# Side-chain changes in a minibinder against the probable deamidase CheD

The site on the probable chemoreceptor glutamine deamidase CheD posed a mixed chemical problem. Its helices and an adjoining loop presented aromatic and aliphatic side chains among acidic and basic ones. A binder had to cover the nonpolar surface while leaving the charged groups access to a partner or to water. Every structure and every change in binding described here was computed, and none was measured.

Target sequence: MVPDQGKKTRRIGIGEYYASASPVVISTLLGSCVAACLWDPVRKIGGMNHILLPGRADMQHFNTPARFGVNAMELLINEIVSLGGRKTNLVAKIFGGSNIYPVLTEKFATGQRIVAFVKEFLSLESIEIINENTGGTDTRVIYFHTDTCDVFLKRTVSSMREKIVSQENEMLRKLKEEAAKLADIEWFH

Starting binder sequence: MTEAEREEAARLKAQIREVLDQMNPNASERMKRLVLAFLTHDLDPAELREILAALRRIRDERRRQQ

Here is the predicted structure of the unmutated complex.
């Protein structure tokens, strides 16, 4: 199987997003992060993000993960709209959210909380989820076709896990630093 | 989780939502629901009580600082 089918490709990493009005395959490697694939079937415009949210260990900043998640989703939606899509046309496919950290119990794994966040966001925005492959303990590579909304998925081999864990840990450090700065602002709304 | 535990969890989530409303009255309903979904996903009543107690302590501390 050739996941890109000869189309132009774009790889995205943690915290990135990409959308296209032309046929493009967007790919990403997922551990605990969630990819939301949004598609306007009328205009044939699609895009994908790659979402990591910090855990809830810091209750002083209890609302910060949701703020980061809203920003990630709105940036993707706004990009699709800027390309000529309409928010009311959008449907979604979501992937990822696995527990790749063997020392964490399933109860404290962040991946399932990110999935819960994305599902609630899409519900509140009236965006239907038409396909889902989330949870578990396996890593995933996905290939999202912006013209057809087709998604091809491969479960990755164990050699990719260490790379994914390293990338997620580095991004979590950056998000915690950013959260500390934003929390000072939130107190004075 | 038993049916009794599910019912208690729902009651505790409602109390957590009330505390979130008190702490951030200007936050949108969307933001409040998203915070609740992230914080409380798949928690049992004991864990939800811990979250509720933590949020109440933060609420009370912020009220004293205002």
């Amino acid at each position: 199987m050739v996941p890109d089918q000869g189309k132009k490709t774009r790889r995205i990493g943690i915290g990135e997003y990409y959308a296209s009005a032309s046929p493009v395959v967007i790919s990403t490697l997922l551990g605990s992060c969630v990819a939301a694939c949004l598609w306007d079937p009328v205009r044939k415009i699609g895009g994908m993000n790659h979402i990591l949210l910090p855990g809830r260990a810091d209750m002083q900043h209890f609302n910060t993960p949701a703020r980061f998640g809203v920003n990630a989703m709105e940036l993707l939606i706004n990009e699709i709209v800027s390309l000529g899509g309409r928010k009311t046309n959008l449907v979604a496919k979501i992937f990822g959210g696995s527990n790749i950290y063997p020392v964490l119990t399933e109860k404290f794994a962040t991946g399932q909380r990110i999935v819960a966040f994305v599902k609630e966001f899409l519900s509140l925005e009236s965006i239907e989820i038409i396909n889902e492959n989330t949870g578990g303990t396996d890593t995933r590579v996905i290939y999202f076709h912006t013209d057809t909304c087709d998604v091809f998925l491969k479960r990755t081999v164990s050699s990719m896990r260490e790379k994914i864990v390293s990338q997620e840990n580095e991004m979590l450090r950056k998000l915690k630093e950013e959260a500390a700065k934003l929390a000072d602002i939130e107190w004075f709304h | 989780m038993t049916e009794a535990e599910r019912e208690e969890a729902a009651r505790l989530k409602a109390q957590i939502r009330e505390v979130l409303d008190q702490m951030n009255p200007n936050a949108s309903e969307r933001m409040k629901r998203l915070v609740l979904a992230f914080l409380t996903h798949d928690l049992d009543p004991a864990e939800l009580r811990e979250i509720l107690a933590a949020l109440r302590r933060i609420r009370d501390e912020r009220r004293r600082q205002q």

The binder was a 66-residue helical protein. Its second helix lay across the site, with its first and third helices meeting the target around the target's Phe62. Each variant was built on the best design so far, called the reference, and compared with it.

1. After L55R, the binder showed a predicted loss in affinity relative to the reference. Leu55, in the binder's third helix, had rested against the target's Met59 and Phe62, whereas arginine only grazed Met59. The binder's Met31, Leu39 and Ile51 also lost their contacts with the target's Arg67, Met59 and Arg56, respectively. A long, charged side chain was probably a poor substitute for a compact hydrocarbon on this oily patch.

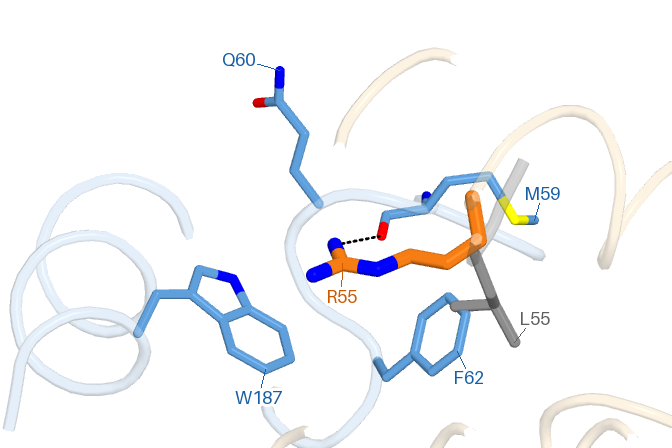
L55R near the target's Met59, Gln60, Phe62 and Trp187, with the old binder laid onto the new pose, the old side chain gray, the new one orange and target residues blue. Each close-up shows one of several predicted models, with close polar atoms joined by dashes; a bond that most other predictions lack is treated as absent in the text.

2. The R30H variant, modelled in complex with the target, was seemingly a far weaker binder. In the binder's second helix, Arg30 had formed salt bridges with the target's Glu74 and Glu125 while lying against Leu124. The variant could not be placed reliably, so its contacts were unknown. Histidine is shorter than arginine and mostly uncharged at neutral pH, which suggested that this acidic corner needed both reach and positive charge.

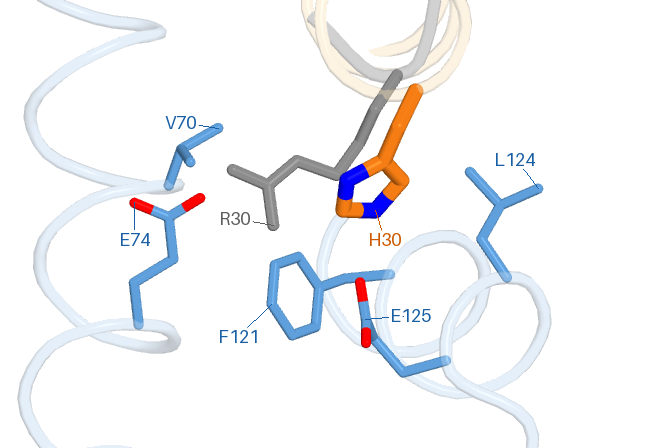
R30H with the target's Val70, Glu74, Phe121, Leu124 and Glu125.

3. With I58D in place, the binder plausibly bound the target less well, according to the prediction. Ile58, in the binder's third helix, had leaned on the target's Met59 and Gln60. Aspartate made only glancing contact with these and with the target's Phe62. The likely cost was the exchange of a nonpolar surface for a small carboxylate that prefers water and found no positive partner there.

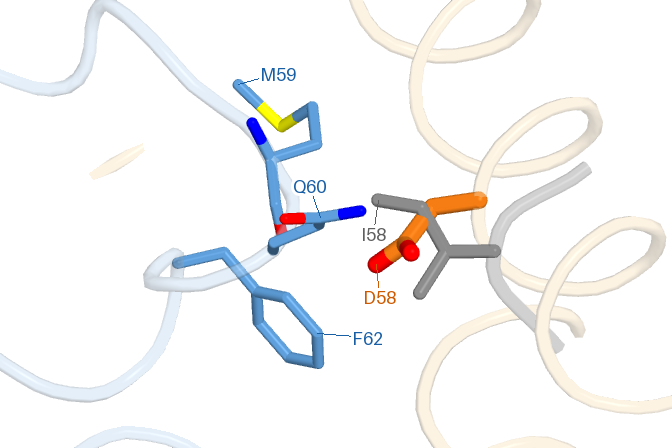
I58D beside the target's Met59, Gln60 and Phe62.

4. With F38E, the modelled binder held the target far less firmly. Phe38, in the binder's second helix, had nestled among the target's Leu53, Gly55, Pro65 and Arg113. No dependable arrangement emerged for the variant. Although a nearby arginine might seem to invite glutamate, the surroundings were largely nonpolar, and removing a ring while burying a charge probably cost more than any ion pair could repay.

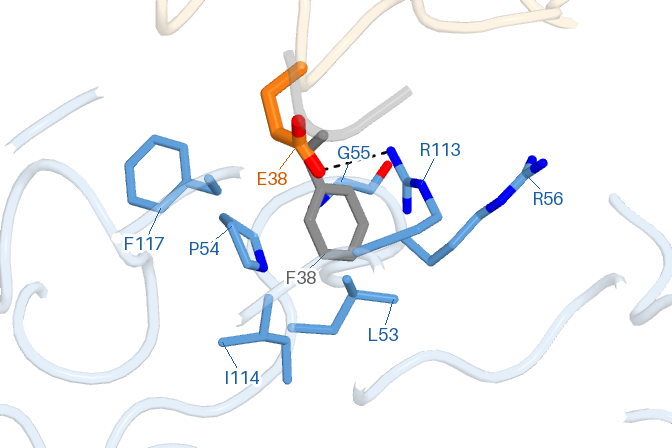
F38E among the target's Leu53, Pro54, Gly55, Arg56, Arg113, Ile114 and Phe117.

5. When the binder took on L55P, the computed result was a large loss of binding. The leucine's contacts with the target's Met59 and Phe62 gave way to a faint touch on Gln60. The binder's Leu39 and Ile58 also came away from the target's Met59, and its Phe38 from Gly55. Like arginine, proline failed to replace the leucine's packing. It also lacks a backbone amide hydrogen and may have distorted the third helix, which would account for the heavier penalty.

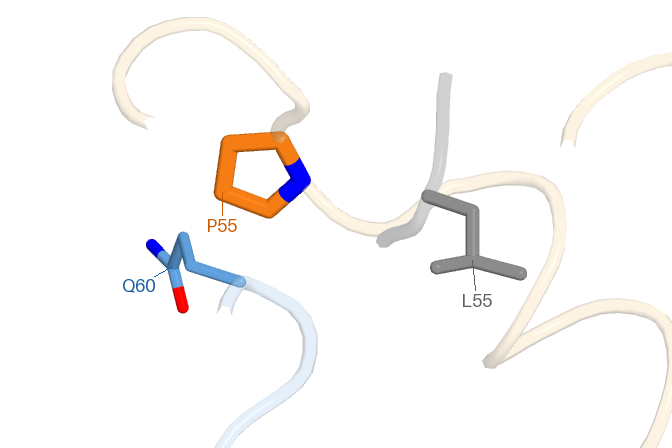
L55P near the target's Gln60, with the old binder laid onto the new pose.

6. After L39F, the binder's predicted affinity fell far below that of the reference. Leu39, in the binder's second helix, had fitted against the target's Arg56, Met59 and Phe62. The variant's position on the target was too uncertain to interpret. Both side chains are hydrophobic, so the likelier problem was shape: a broad, rigid ring may not have fitted the space that leucine occupied.

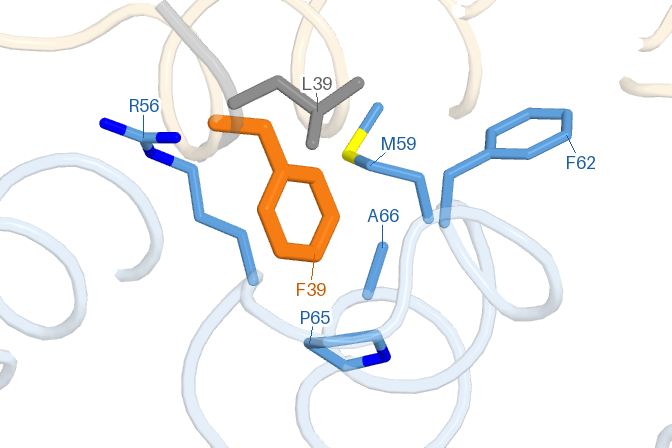
L39F laid onto the earlier design's pose, with the target's Arg56, Met59, Phe62, Pro65 and Ala66.

7. Modelled with the target, the R33E variant seemed no different as a binder, and the reference was retained. Arg33, in the binder's second helix, had paired with the target's Glu120 and touched Leu124. Glutamate instead put a like charge near Glu120, and the binder's Phe38 lost contact with the target's Gly55. The contacts alone did not explain this tolerance. Perhaps the pair was exposed enough for water to screen attraction and repulsion alike.

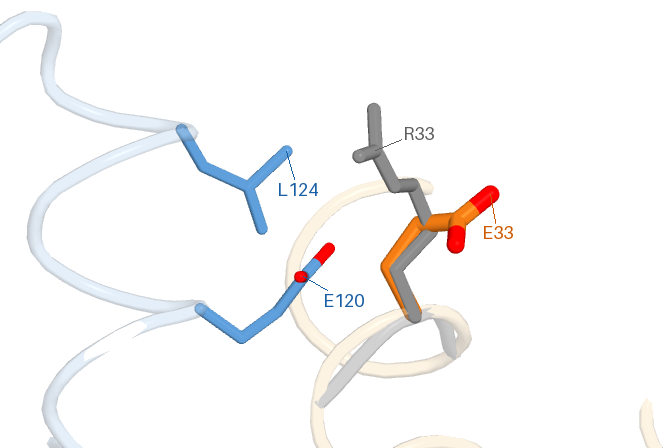
R33E next to the target's Glu120 and Leu124.

8. With M23Y in place, the binder was expected to bind the target much more weakly. Met23, in the binder's first helix, had touched the target's Phe62. Tyrosine lay against the target's Trp187 instead, as did the binder's Asn24. Meanwhile the binder's Leu39 left the target's Met59, and its Arg62 lost a hydrogen bond to the backbone of the target's Gln60. The bulkier ring appeared to gain a new neighbor at the expense of a better established fit.

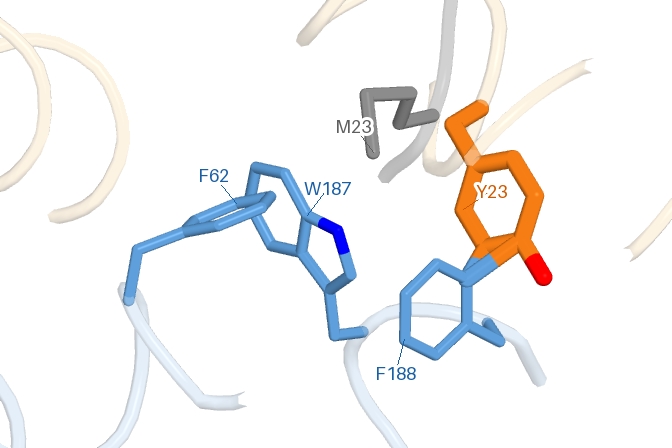
M23Y with the target's Phe62, Trp187 and Phe188.

9. With D42E, the binder was predicted to hold the target less firmly. Asp42, in the loop after the binder's second helix, had only brushed the target's Gln112, and glutamate did the same. Elsewhere, the binder's Met31, Phe38 and Leu39 lost touch with the target's Arg67, Gly55 and Met59, respectively. The local contact offered no explanation. Aspartate often stabilizes turns by bonding to nearby backbone, so the extra methylene may have disturbed the loop.

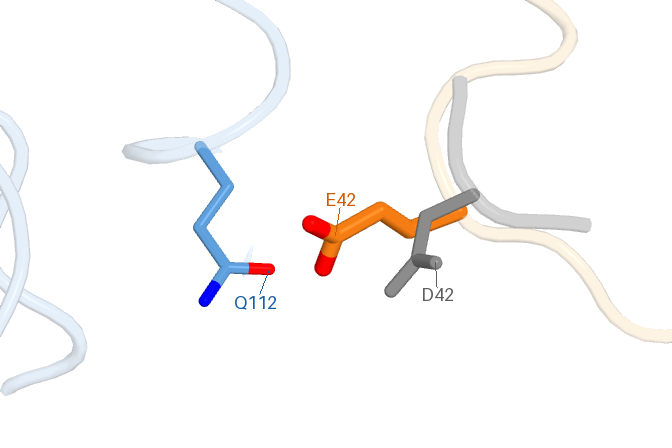
D42E beside the target's Gln112.

10. When the binder took on V35I, the computed result was an improvement in binding, and this variant became the reference. Val35, in the binder's second helix, had contacted the target's Phe62 and Asn63, while isoleucine contacted Asn63 alone in this model. The gain was therefore not evident from the contacts. Isoleucine keeps valine's branching and adds one carbon, so it may have filled the space slightly more fully, and it is also somewhat better suited to a helix.

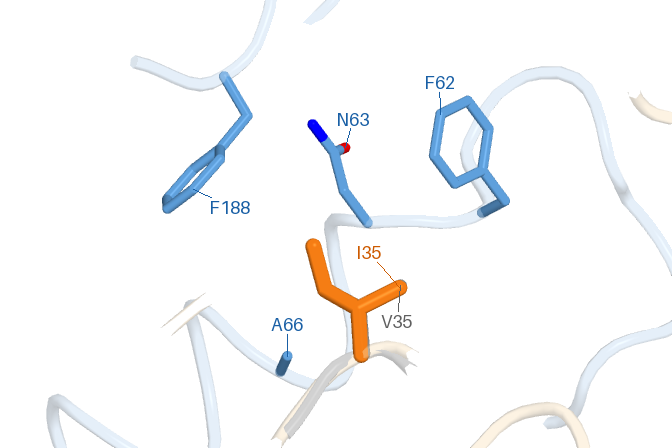
V35I with the target's Phe62, Asn63, Ala66 and Phe188.

11. After M31D, the binder showed predicted parity in affinity with the V35I reference, and the change was not kept. Met31, in the binder's second helix, had covered the target's Ala66 and Val70, whereas aspartate merely skimmed Val70 and Trp187. The binder's Asn24 gained a hydrogen bond to the target's Asn63, and its Phe38 reached Phe117. Against that, the binder's Arg33 lost its salt bridge to the target's Glu120, and its Ile35 drew away from Asn63. These shifts may have balanced out, but the methionine did not appear essential.

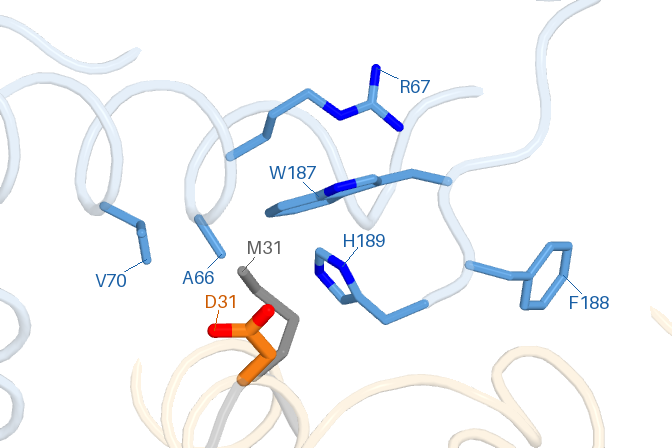
M31D with the target's Ala66, Arg67, Val70, Trp187, Phe188 and His189.

12. The A37V variant, modelled in complex with the target, was seemingly a stronger binder and became the reference, now carrying V35I/A37V. Ala37, in the binder's second helix, had touched the target's Glu120, and valine extended that contact to Ala116. The binder's Asn24 bonded to the target's Asn63, and its Phe38 traded contact with Gly55 for Phe117. The Asn63 and Phe117 contacts had also appeared with M31D without a net gain, so the valine's own added coverage of the target helix was the likelier cause.

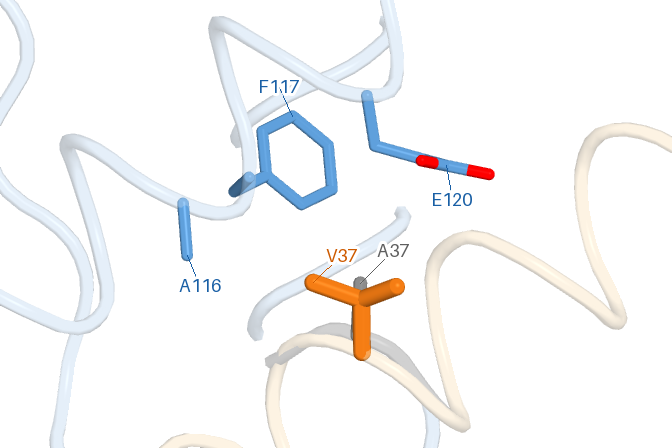
A37V against the target's Ala116, Phe117 and Glu120.

13. With F38E placed in the new reference, the prediction was that the binder bound the target far worse. The binder's Phe38 had by then been sitting among the target's Leu53, Pro65, Arg113 and Phe117. As before, the glutamate variant yielded no trustworthy model of the complex. The changes at binder positions 35 and 37 had apparently done nothing to make this hydrophobic pocket hospitable to a charge.

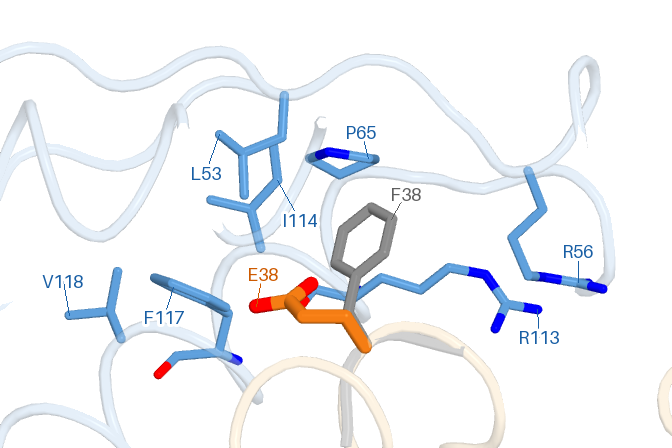
F38E laid onto the earlier design's pose, with the target's Leu53, Arg56, Pro65, Arg113, Ile114, Phe117 and Val118.

14. With L34I, the modelled binder held the target much less firmly. Leu34, in the binder's second helix, had lain against the target's Phe117, Glu120, Phe121 and Leu124. Isoleucine gave up Glu120 and added Ala66 and Val70, while the binder's Phe38 slipped from the target's Phe117 back to Gly55. The two side chains are isomers, but isoleucine branches closer to the backbone. That difference probably altered how the helix sat, and touching more residues did not compensate.

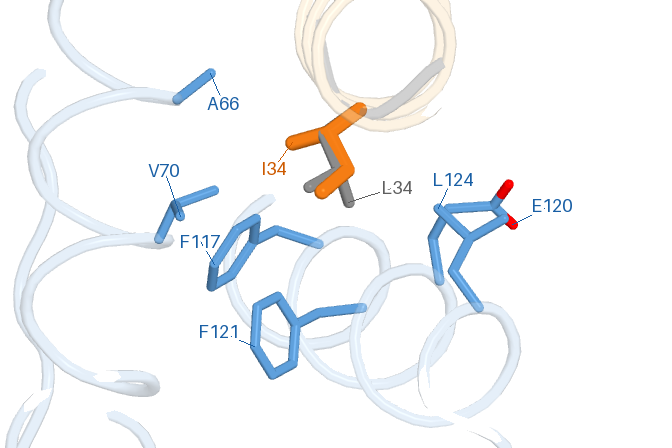
L34I among the target's Ala66, Val70, Phe117, Glu120, Phe121 and Leu124.

15. When the binder took on L34F, a large loss of binding was predicted. Phenylalanine kept all of the leucine's partners and added the target's Val70, and the binder's Glu47 met the target's Phe108. However, the binder's Asn24, Arg30 and Phe38 lost their contacts with the target's Asn63, Leu124 and Phe117, respectively. Both replacements at position 34 thus separated Phe38 from Phe117, suggesting that leucine's particular shape let its neighbors settle into place.

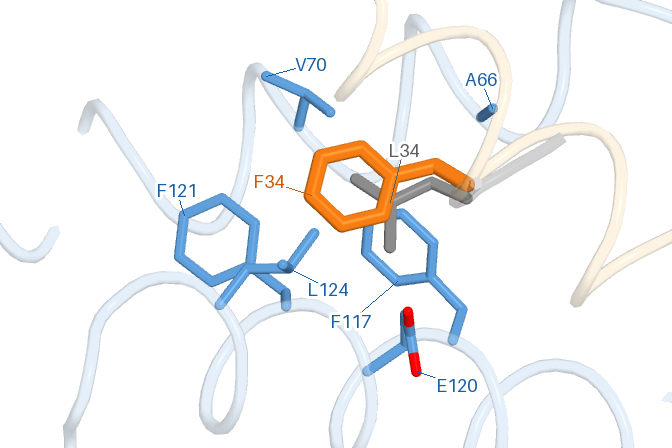
L34F among the target's Ala66, Val70, Phe117, Glu120, Phe121 and Leu124.

16. After F38S, the binder showed a computed loss in affinity relative to the reference. The ring's contacts with the target's Leu53, Pro65, Arg113 and Phe117 disappeared. In their place, the binder's Ser38 and Leu39 formed backbone hydrogen bonds with the target's Arg56. The binder's Asn24 also met the target's Phe62, while its Ile51 left Arg56. The penalty was milder than with glutamate, consistent with serine vacating the pocket without also forcing a charge into it.

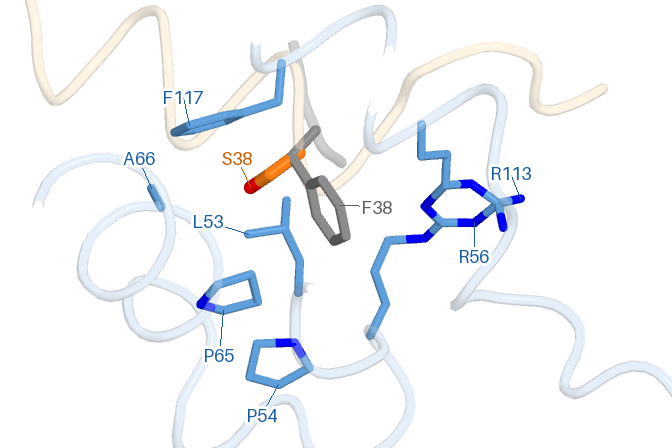
F38S with the target's Leu53, Pro54, Arg56, Pro65, Ala66, Arg113 and Phe117.

17. Modelled with the target, the L43W variant seemed a far weaker binder. Leu43, in the loop between the binder's second and third helices, had made only marginal contact with the target's Arg56 and Arg113. Tryptophan can stack against arginine, but no reliable complex was obtained to show this. So slight an original contact did not explain the loss, and the large ring may have crowded the interface or the binder's own fold.

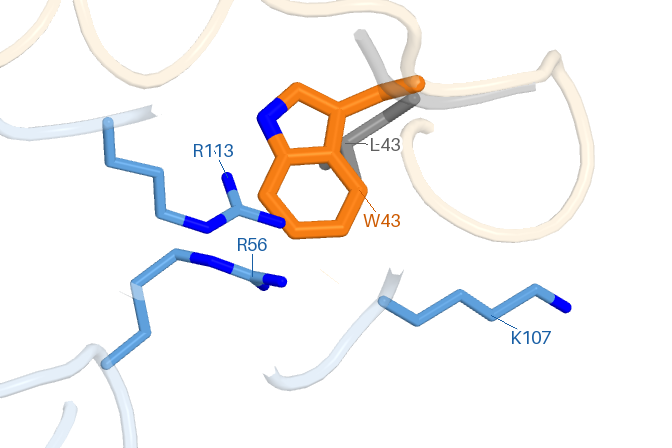
L43W laid onto the earlier design's pose, with the target's Arg56, Lys107 and Arg113.

The best design overall was V35I/A37V, which was predicted to bind far better than the starting design and had a confidently modelled interface.

Final binder sequence: MTEAEREEAARLKAQIREVLDQMNPNASERMKRLILVFLTHDLDPAELREILAALRRIRDERRRQQ

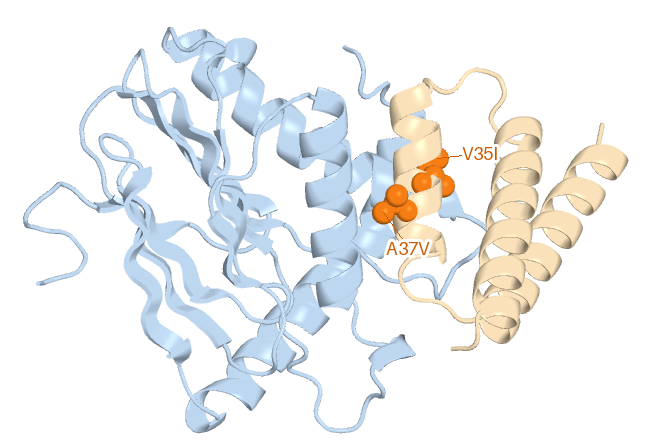
The whole final complex, with the target pale blue, the binder pale orange and the side chains that differ from the start as orange spheres.

In the final model, the binder's Ile35 lay against the target's Asn63 and Ala66, and its Val37 against Ala116 and Glu120. The binder's Asn24 formed a hydrogen bond with the target's Asn63, and its Glu47 a salt bridge with Lys107, though neither binder position was tested directly.

The predictions favored a closely fitted hydrophobic face on the binder's second helix. That meant leucine at 34 against the target's Phe117, Phe121 and Leu124, phenylalanine at 38 in the pocket by Leu53 and Pro65, and leucine at 39 beside Met59 and Phe62. They also favored arginine at binder position 30 for the target's Glu74 and Glu125, and nonpolar Met23, Leu55 and Ile58 on the binder around the target's Met59 and Phe62. The predicted gains came from modest, branched hydrophobic enlargements at binder positions 35 and 37, while positions 31 and 33 tolerated an acid. The predictions disfavored charge at binder positions 38, 55 and 58, a small polar residue at 38, proline within the third helix, aromatic rings at 23, 34, 39 and 43, and even the conservative exchanges L34I and D42E.